The target is a bacterial deaminase.

Target sequence: MQTKQVLKNLGAILNEAGSSSSQVVKTTIYLDSMADFAIVNEIYAEFFGDHKPARATVAVKALPKDALVEIDAIAVVV

Starting minibinder sequence: SRAERRAARLRRIAERIARRMGVPVELVLGRDSATIRLPDGEPIAVLEEVGDRIYLREWLGAFPLDADAPPSRIRLRAE

Structure prediction before any mutation:
């Protein structure tokens, strides 16, 4: 499932930078369809736990490479 | 110098991230930033120093990460 892979990739980059999911301050979620919002949100909430970055979620006409979801993030590293 | 130490820190962090990529990437170094780009020029991550903090912005998506991939191609540029 793409959402789990996107967040797994985010976690790996945060770890390499010496950061963590608790240091993410903003996310932007791009969806192929708002029909996926509930499922994406469930996985997103599990990843961040009690931490709640500022979040925007939008549906877009298309994503690159026929992706169904993209999650961009801004995090504090140091 | 202080600026050189800051640039070295950004480079080290960016190189660690780039090493996890499963494809060649370009690393572009600025005075207060380090950008990791795909070969076609699309950025996938930026480290930026603002004040005394370093921020990471990323657009990685579902792109594969693989520590066992061949060494990433790194092209250094001063901005």
């Amino acid at each position: 499932m793409q959402t789990k892979q996107v967040l797994k990739n985010l976690g790996a980059i945060l770890n390499e930078a010496g950061s963590s999911s608790s240091q993410v301050v903003k996310t932007t979620i791009y969806l192929d369809s708002m029909a996926d919002f509930a499922i994406v949100n469930e996985i997103y909430a599990e990843f961040f736990g009690d931490h709640k970055p500022a979040r925007a979620t939008v549906a877009v006409k298309a994503l690159p490479k026929d992706a169904l979801v993209e999650i961009d993030a801004i995090a504090v590293v140091v | 110098s202080r600026a050189e130490r800051r640039a070295a820190r950004l480079r080290r962090i960016a190189e660690r991230i780039a090493r996890r990529m499963g494809v060649p990437v370009e690393l572009v170094l600025g005075r207060d930033s380090a950008t990791i780009r795909l070969p076609d020029g699309e950025p996938i991550a930026v480290l930026e120093e603002v004040g005394d903090r370093i921020y990471l912005r990323e657009w990685l998506g579902a792109f594969p990460l693989d520590a066992d991939a061949p060494p990433s191609r790194i092209r250094l540029r001063a901005e």

Every structure and binding outcome here is a computational prediction; nothing was measured in an assay.

The first mutant, L56F/F63E, is a much poorer predicted binder than the starting design, our initial baseline. Originally, binder L56 rests against target I13 and pairs its backbone with target A75, while binder F63 makes a backbone hydrogen bond to target N9. The mutant cannot be placed reliably on the target, so crowding at 56 or an unwelcome charge at 63 is only a guess.

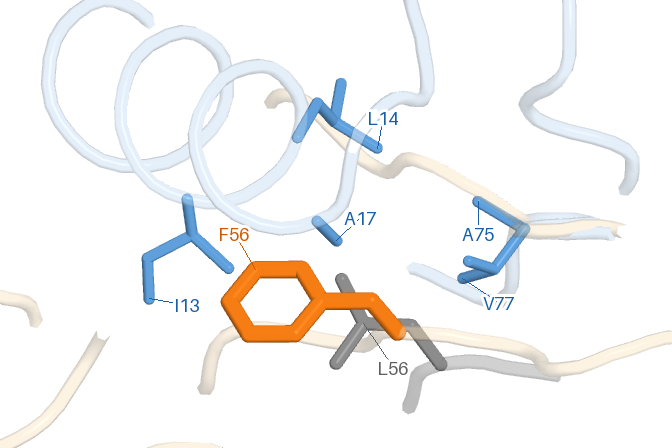
L56F is overlaid on the baseline pose near target I13 and A75, with the old side chain gray, the new one orange and target residues blue. Each close-up shows one of several predicted models, with close polar atoms joined by dashes; the text goes by what most predictions agree on, which may be fewer bonds.

R57L/A62P is less likely to bind, by the model. In the baseline, binder R57 lies against target I74, and binder A62 only grazes target Q5, V6 and N9. No dependable pose emerges, and neither mutation can be blamed alone.

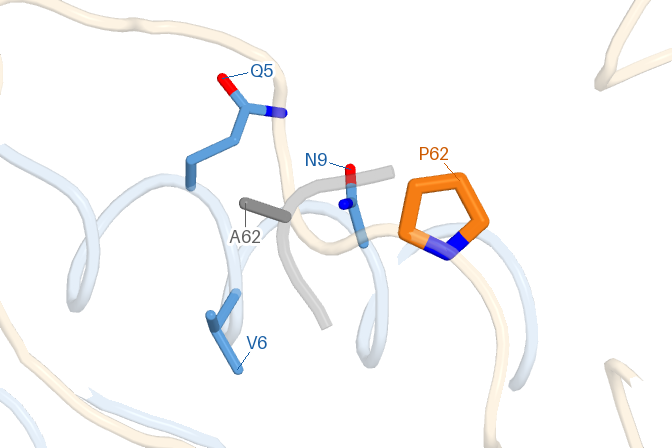
A62P is overlaid on the baseline pose beside target Q5, V6 and N9.

R16L/I17Y is predicted to be severely damaging. In the binder's first helix, R16 hydrogen-bonds to the backbone of target E16, and I17 contacts target I13. Leucine cannot supply that side-chain bond and tyrosine may be too bulky, though the mutant's placement is too uncertain to check this.

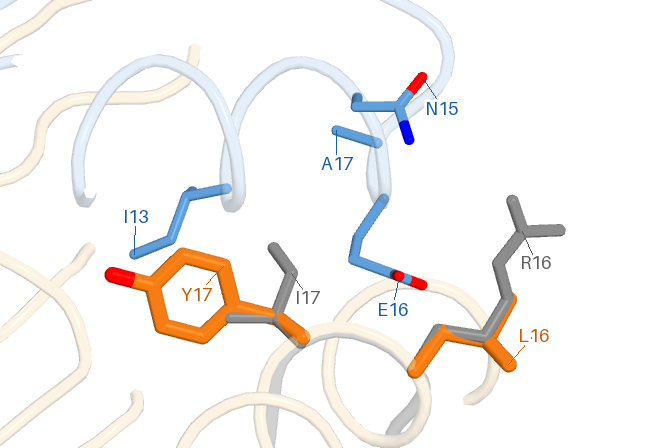
R16L and I17Y are overlaid on the baseline pose near target I13, E16 and A17.

With L29F/L65D, binding is far less likely, by the model. Binder L29 has no consistent target partner, whereas L65 leans on target N9. A short, charged aspartate may replace that leucine poorly, but there is no trustworthy pose to confirm it.

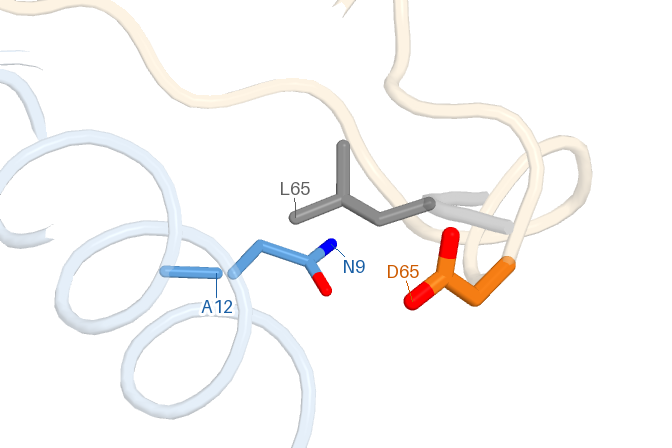
L65D is shown with target N9 and A12.

E58V/A62P is a much better predicted binder and becomes the baseline. Binder V58 keeps the backbone pairing and packing with target A73, giving up glutamate's extra hydrogen bond there and its contact with target L10. Binder P62 settles against target Q2, V6 and A67. Elsewhere, binder M21 reaches target I13, and binder L60 gains packing with target L10 and a backbone bond with target I71.

Valine favors strands and removes a charge from nonpolar surroundings, while proline may stiffen the loop. Since A62P also appeared in a losing mutant, its value evidently cannot be judged apart from the accompanying mutation.

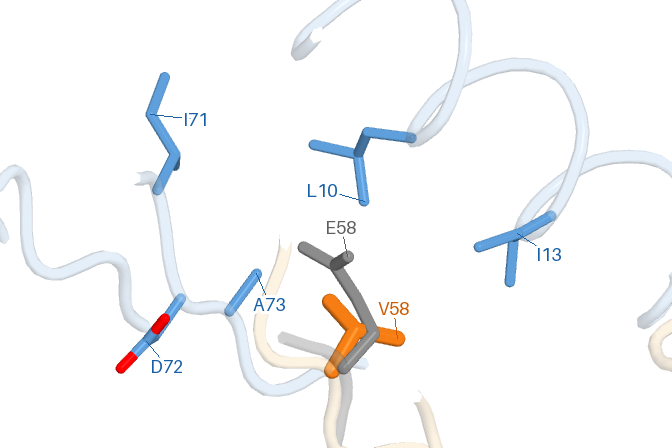
E58V is shown with target L10, I13 and A73.

I17K/P64T is predicted to do serious damage. Binder I17 nestles among target I13, E16 and A17 in the baseline, while binder P64 merely brushes target K65. The mutant has no reliable pose; one plausible cause is lysine's charge entering a largely nonpolar contact.

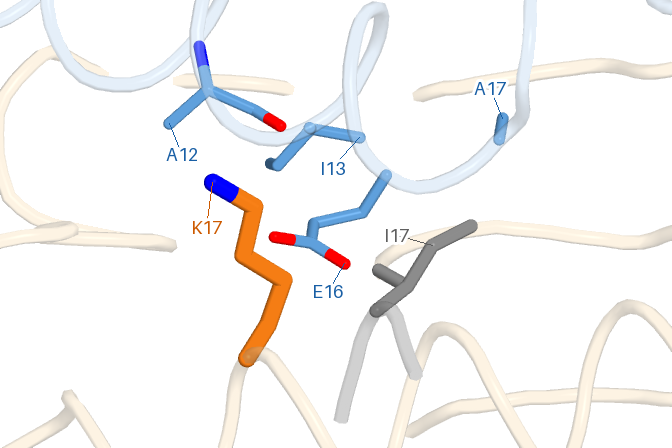
I17K is overlaid on the baseline pose near target I13, E16 and A17.

L47E/P62L makes a far poorer predicted binder. Binder L47 hardly reaches target V77, but P62 fits against target Q2, V6 and A67. Losing proline could loosen the loop, or glutamate could disturb the binder's fold. Without a credible pose, both remain conjectures.

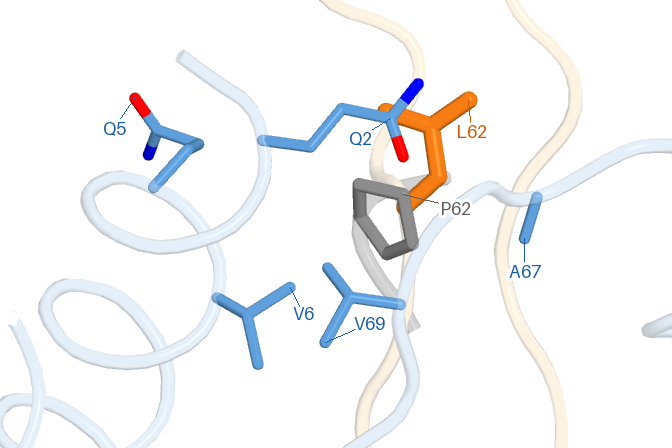
P62L is shown with target Q2, V6 and A67.

G61V/L76V is more likely to bind, by the model, and both mutations are carried forward. Where glycine only skimmed the surface, binder V61 packs against target A67 and E70. Binder P62 trades target A67 for Q5, binder F63 adds a backbone bond to that same glutamine, and binder R16 gains packing with target E16. Binder L65 loses a backbone bond to target N9. Position 76 of the binder has no stable target contact either way, making V61 the likelier, though unproven, contributor.

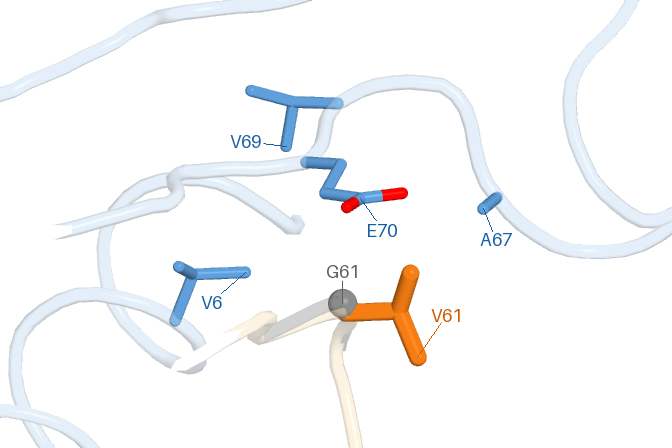
G61V is shown with target V6, A67, V69 and E70.

For L56Q/F63L, the predicted damage is large. The backbone bonds at both positions survive, but binder Q56 loses leucine's packing with target I13, and binder L63 loses phenylalanine's with target N9. Binder L65 also leaves target K8. Although binder R9 gains a bond to the backbone of target V78, hydrogen bonds apparently do not make up for the missing side-chain fit.

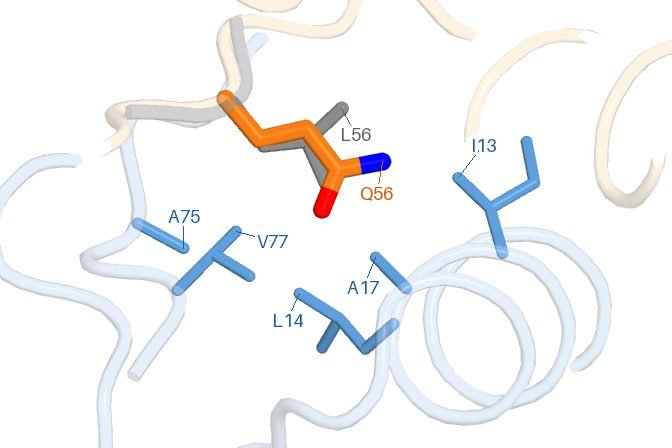
L56Q is shown with target I13, L14, A17 and A75.

Y55A/V58I is much less likely to bind, by the model. Removing the ring of binder Y55 removes its contact with target V76. The larger binder I58 reaches target L10 and I13 but stops packing against target A73, and binder L56 loses target I13, perhaps because the neighbors compete for space. Binder F63 also gives up its bond to target Q5 and its packing with target N9.

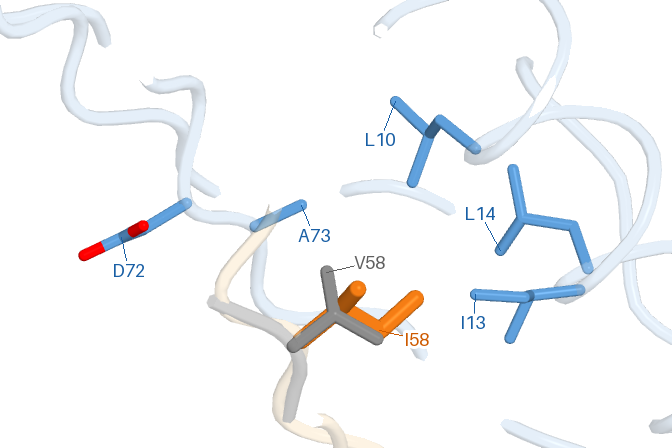
V58I is shown with target L10, I13 and A73.

R16Y/R53V yields a considerably poorer predicted binder. Binder R16 both touched target E16 and hydrogen-bonded to its backbone, whereas tyrosine scarcely reaches it. Binder position 53 is marginal before and after. Binder M21 and L60 lose packing with target I13 and N9, respectively, suggesting that the disturbance spreads.

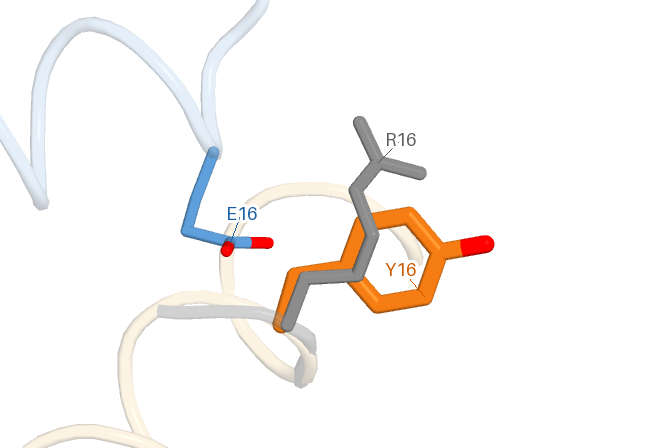
R16Y is shown with target E16.

I44L/S72D is predicted to be advantageous, and this mutant becomes the baseline. Neither binder position, 44 in a strand or 72 in a loop, touches the target consistently before or after. The contacts do not explain the gain.

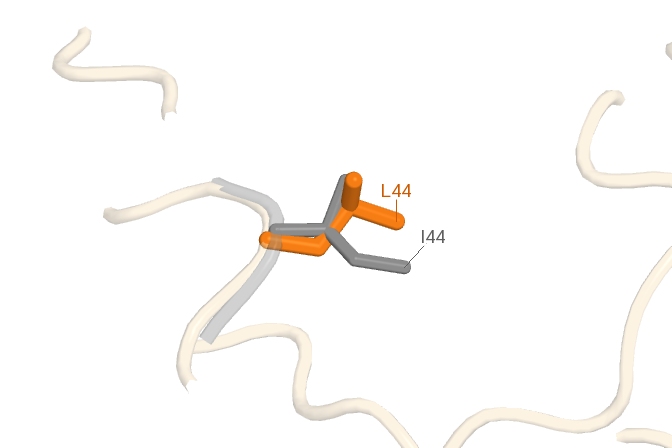
I44L is shown, with no target residue close enough to draw.

By the model, V61T/L65Q is far less likely to bind. Binder T61 retains valine's contacts with target A67 and E70 and adds a backbone bond to target N9. However, binder L65 had covered K8, N9 and A12 on the target helix, and glutamine only grazes target Q5. That lost coverage is the more apparent explanation.

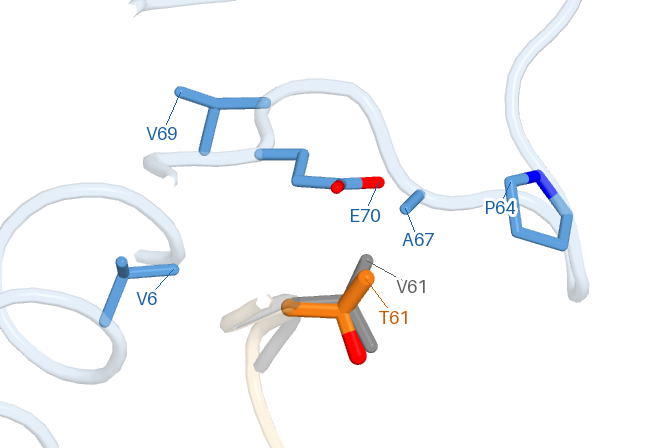
V61T is shown with target A67, V69 and E70.

Y55W/L65Y is a much poorer predicted binder. Binder W55 keeps target V76 and adds target I74, while binder Y65 holds target N9 and A12 but loses K8. The larger rings may fit awkwardly, but these modest contact changes hardly account for so large a drop.

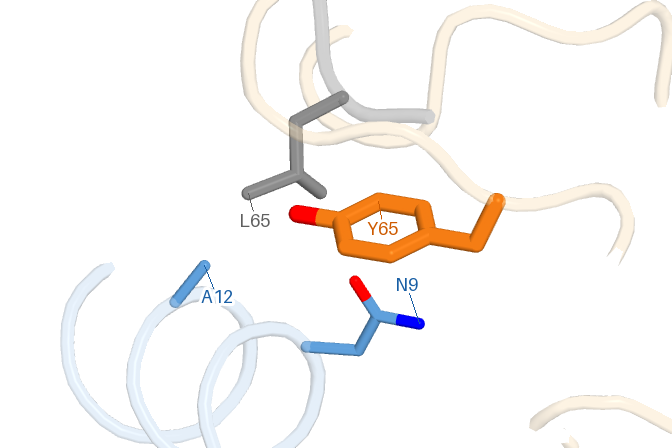
L65Y is shown beside target N9 and A12, with the old binder overlaid on the new pose.

P62Y/F63M is predicted to be damaging. Binder Y62 retains target Q2 and Q5 but misses V6, and binder M63 keeps only its backbone bond to target N9. Binder L65 slips from target K8 and A12, and binder L56 from target I13. The original pair may hold the loop in a shape that helps other residues seat.

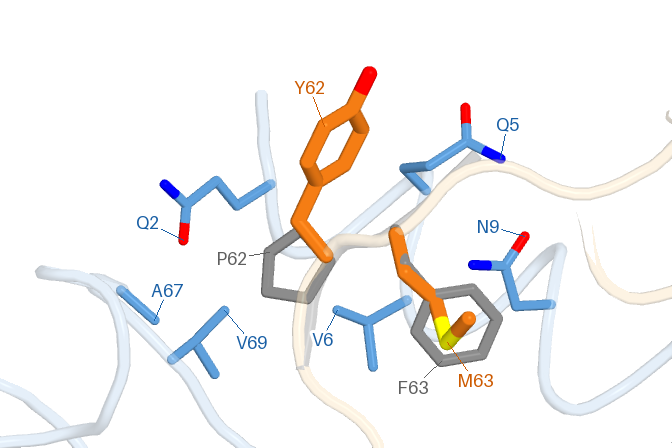
P62Y and F63M are shown with target Q2, Q5, V6 and N9.

With L60Q/V61L, the model makes binding much less likely. Binder Q60 preserves the backbone pairing with target I71 but loses target I13, as does binder L56. Binder L61 exchanges target A67 for P64, and the neighboring loop residues pick up new contacts. These apparently cannot offset poorer nonpolar coverage of the target helix.

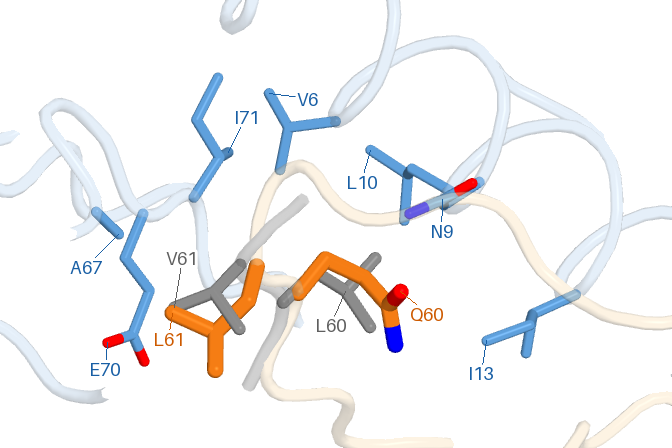
L60Q and V61L are shown with target L10, I13, A67, E70 and I71.

R20E/L60M is predicted to be highly damaging. Binder R20 formed a salt bridge with target E16; glutamate puts two negative charges together instead. Binder M60 keeps its backbone pairing but swaps target L10 for V6, and binder L56 loses target I13. Charge repulsion is a natural suspect, although the rearranged packing may contribute too.

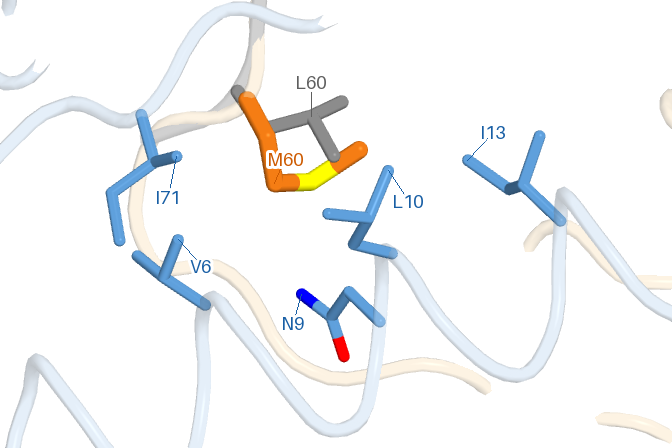
L60M is shown with target V6, N9, L10, I13 and I71.

L60R/F63W gives a far poorer predicted binder. Binder R60 lies against target E70, abandoning leucine's contacts with target N9, L10 and I13 and its backbone bond with target I71. Binder W63 now touches target I13, but binder M21 and L56 no longer do. Arginine's charge probably suits the leucine's nonpolar site badly.

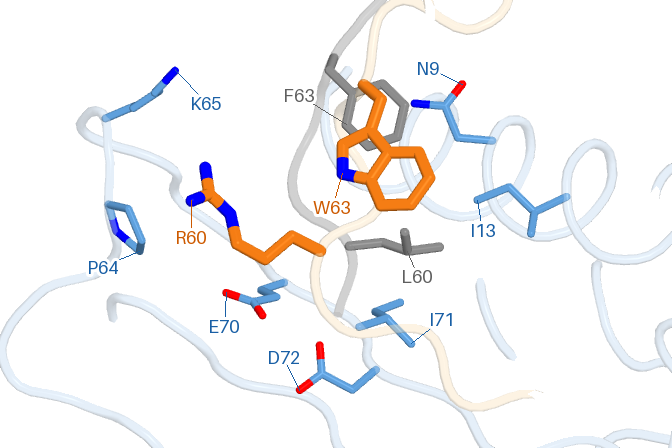
L60R and F63W are shown with target N9, I13, E70 and I71.

F63Y/L65I is much less likely to bind, by the model. Binder Y63 keeps both backbone bonds but shifts its packing from target N9 to target K65. Binder I65 retains only target N9, suggesting that shape matters here as well as hydrophobicity. Binder R16 gains a salt bridge with target E16, while binder M21 loses target I13.

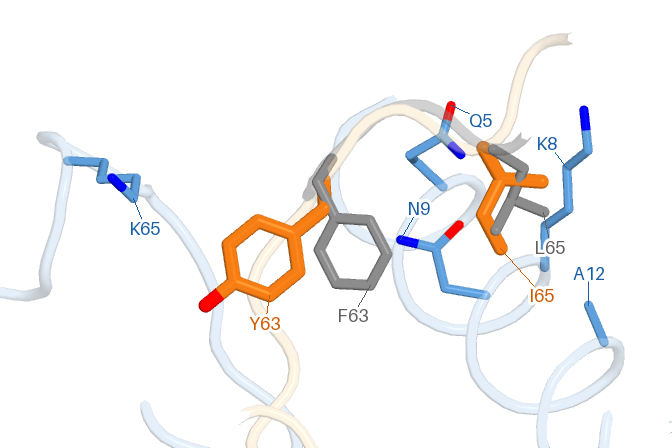
F63Y and L65I are shown with target Q5, K8, N9, A12 and K65.

The best design overall carries I44L/E58V/G61V/A62P/S72D/L76V. It is a much better predicted binder than the starting design, and its interface is modelled with confidence.

Final sequence: SRAERRAARLRRIAERIARRMGVPVELVLGRDSATIRLPDGEPLAVLEEVGDRIYLRVWLVPFPLDADAPPDRIRVRAE

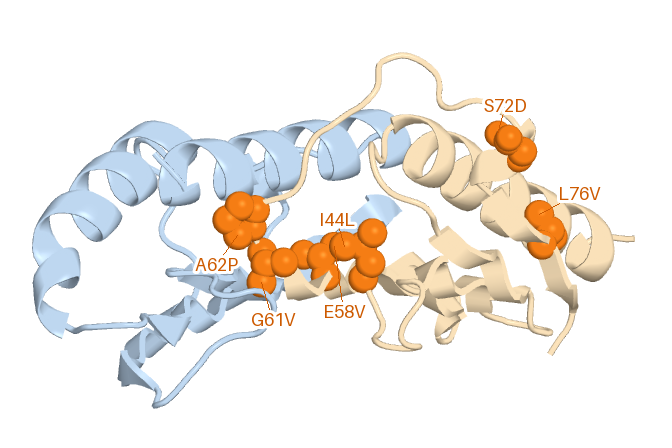
The whole final complex has the target in pale blue and the binder in pale orange, with side chains that differ from the start as orange spheres.

Against this target, the predictions favor a binder strand that pairs with the target's strand, through backbone bonds from binder positions 54, 56, 58 and 60 to target V77, A75, A73 and I71. These positions do best with nonpolar side chains: isoleucine at 54, compact valine at 58, and leucines at 56 and 60 against target I13. Between them, binder Y55, R57 and W59 cover target V76, I74 and D72.

In the following binder loop, the favored set is valine at 61 against target A67 and E70, then proline at 62, phenylalanine at 63 and leucine at 65 along the target helix. From the binder's first helix and just beyond, the predictions favor arginines at 16 and 20 facing target E16, and nonpolar I17 and M21 on target I13.

Because mutations came in pairs, these individual preferences are inferences. With that caution, the predictions argue against polar or charged side chains at binder positions 17, 56, 60 and 65, a negative charge facing target E16, and larger or differently branched replacements that cost existing contacts, especially those around target I13.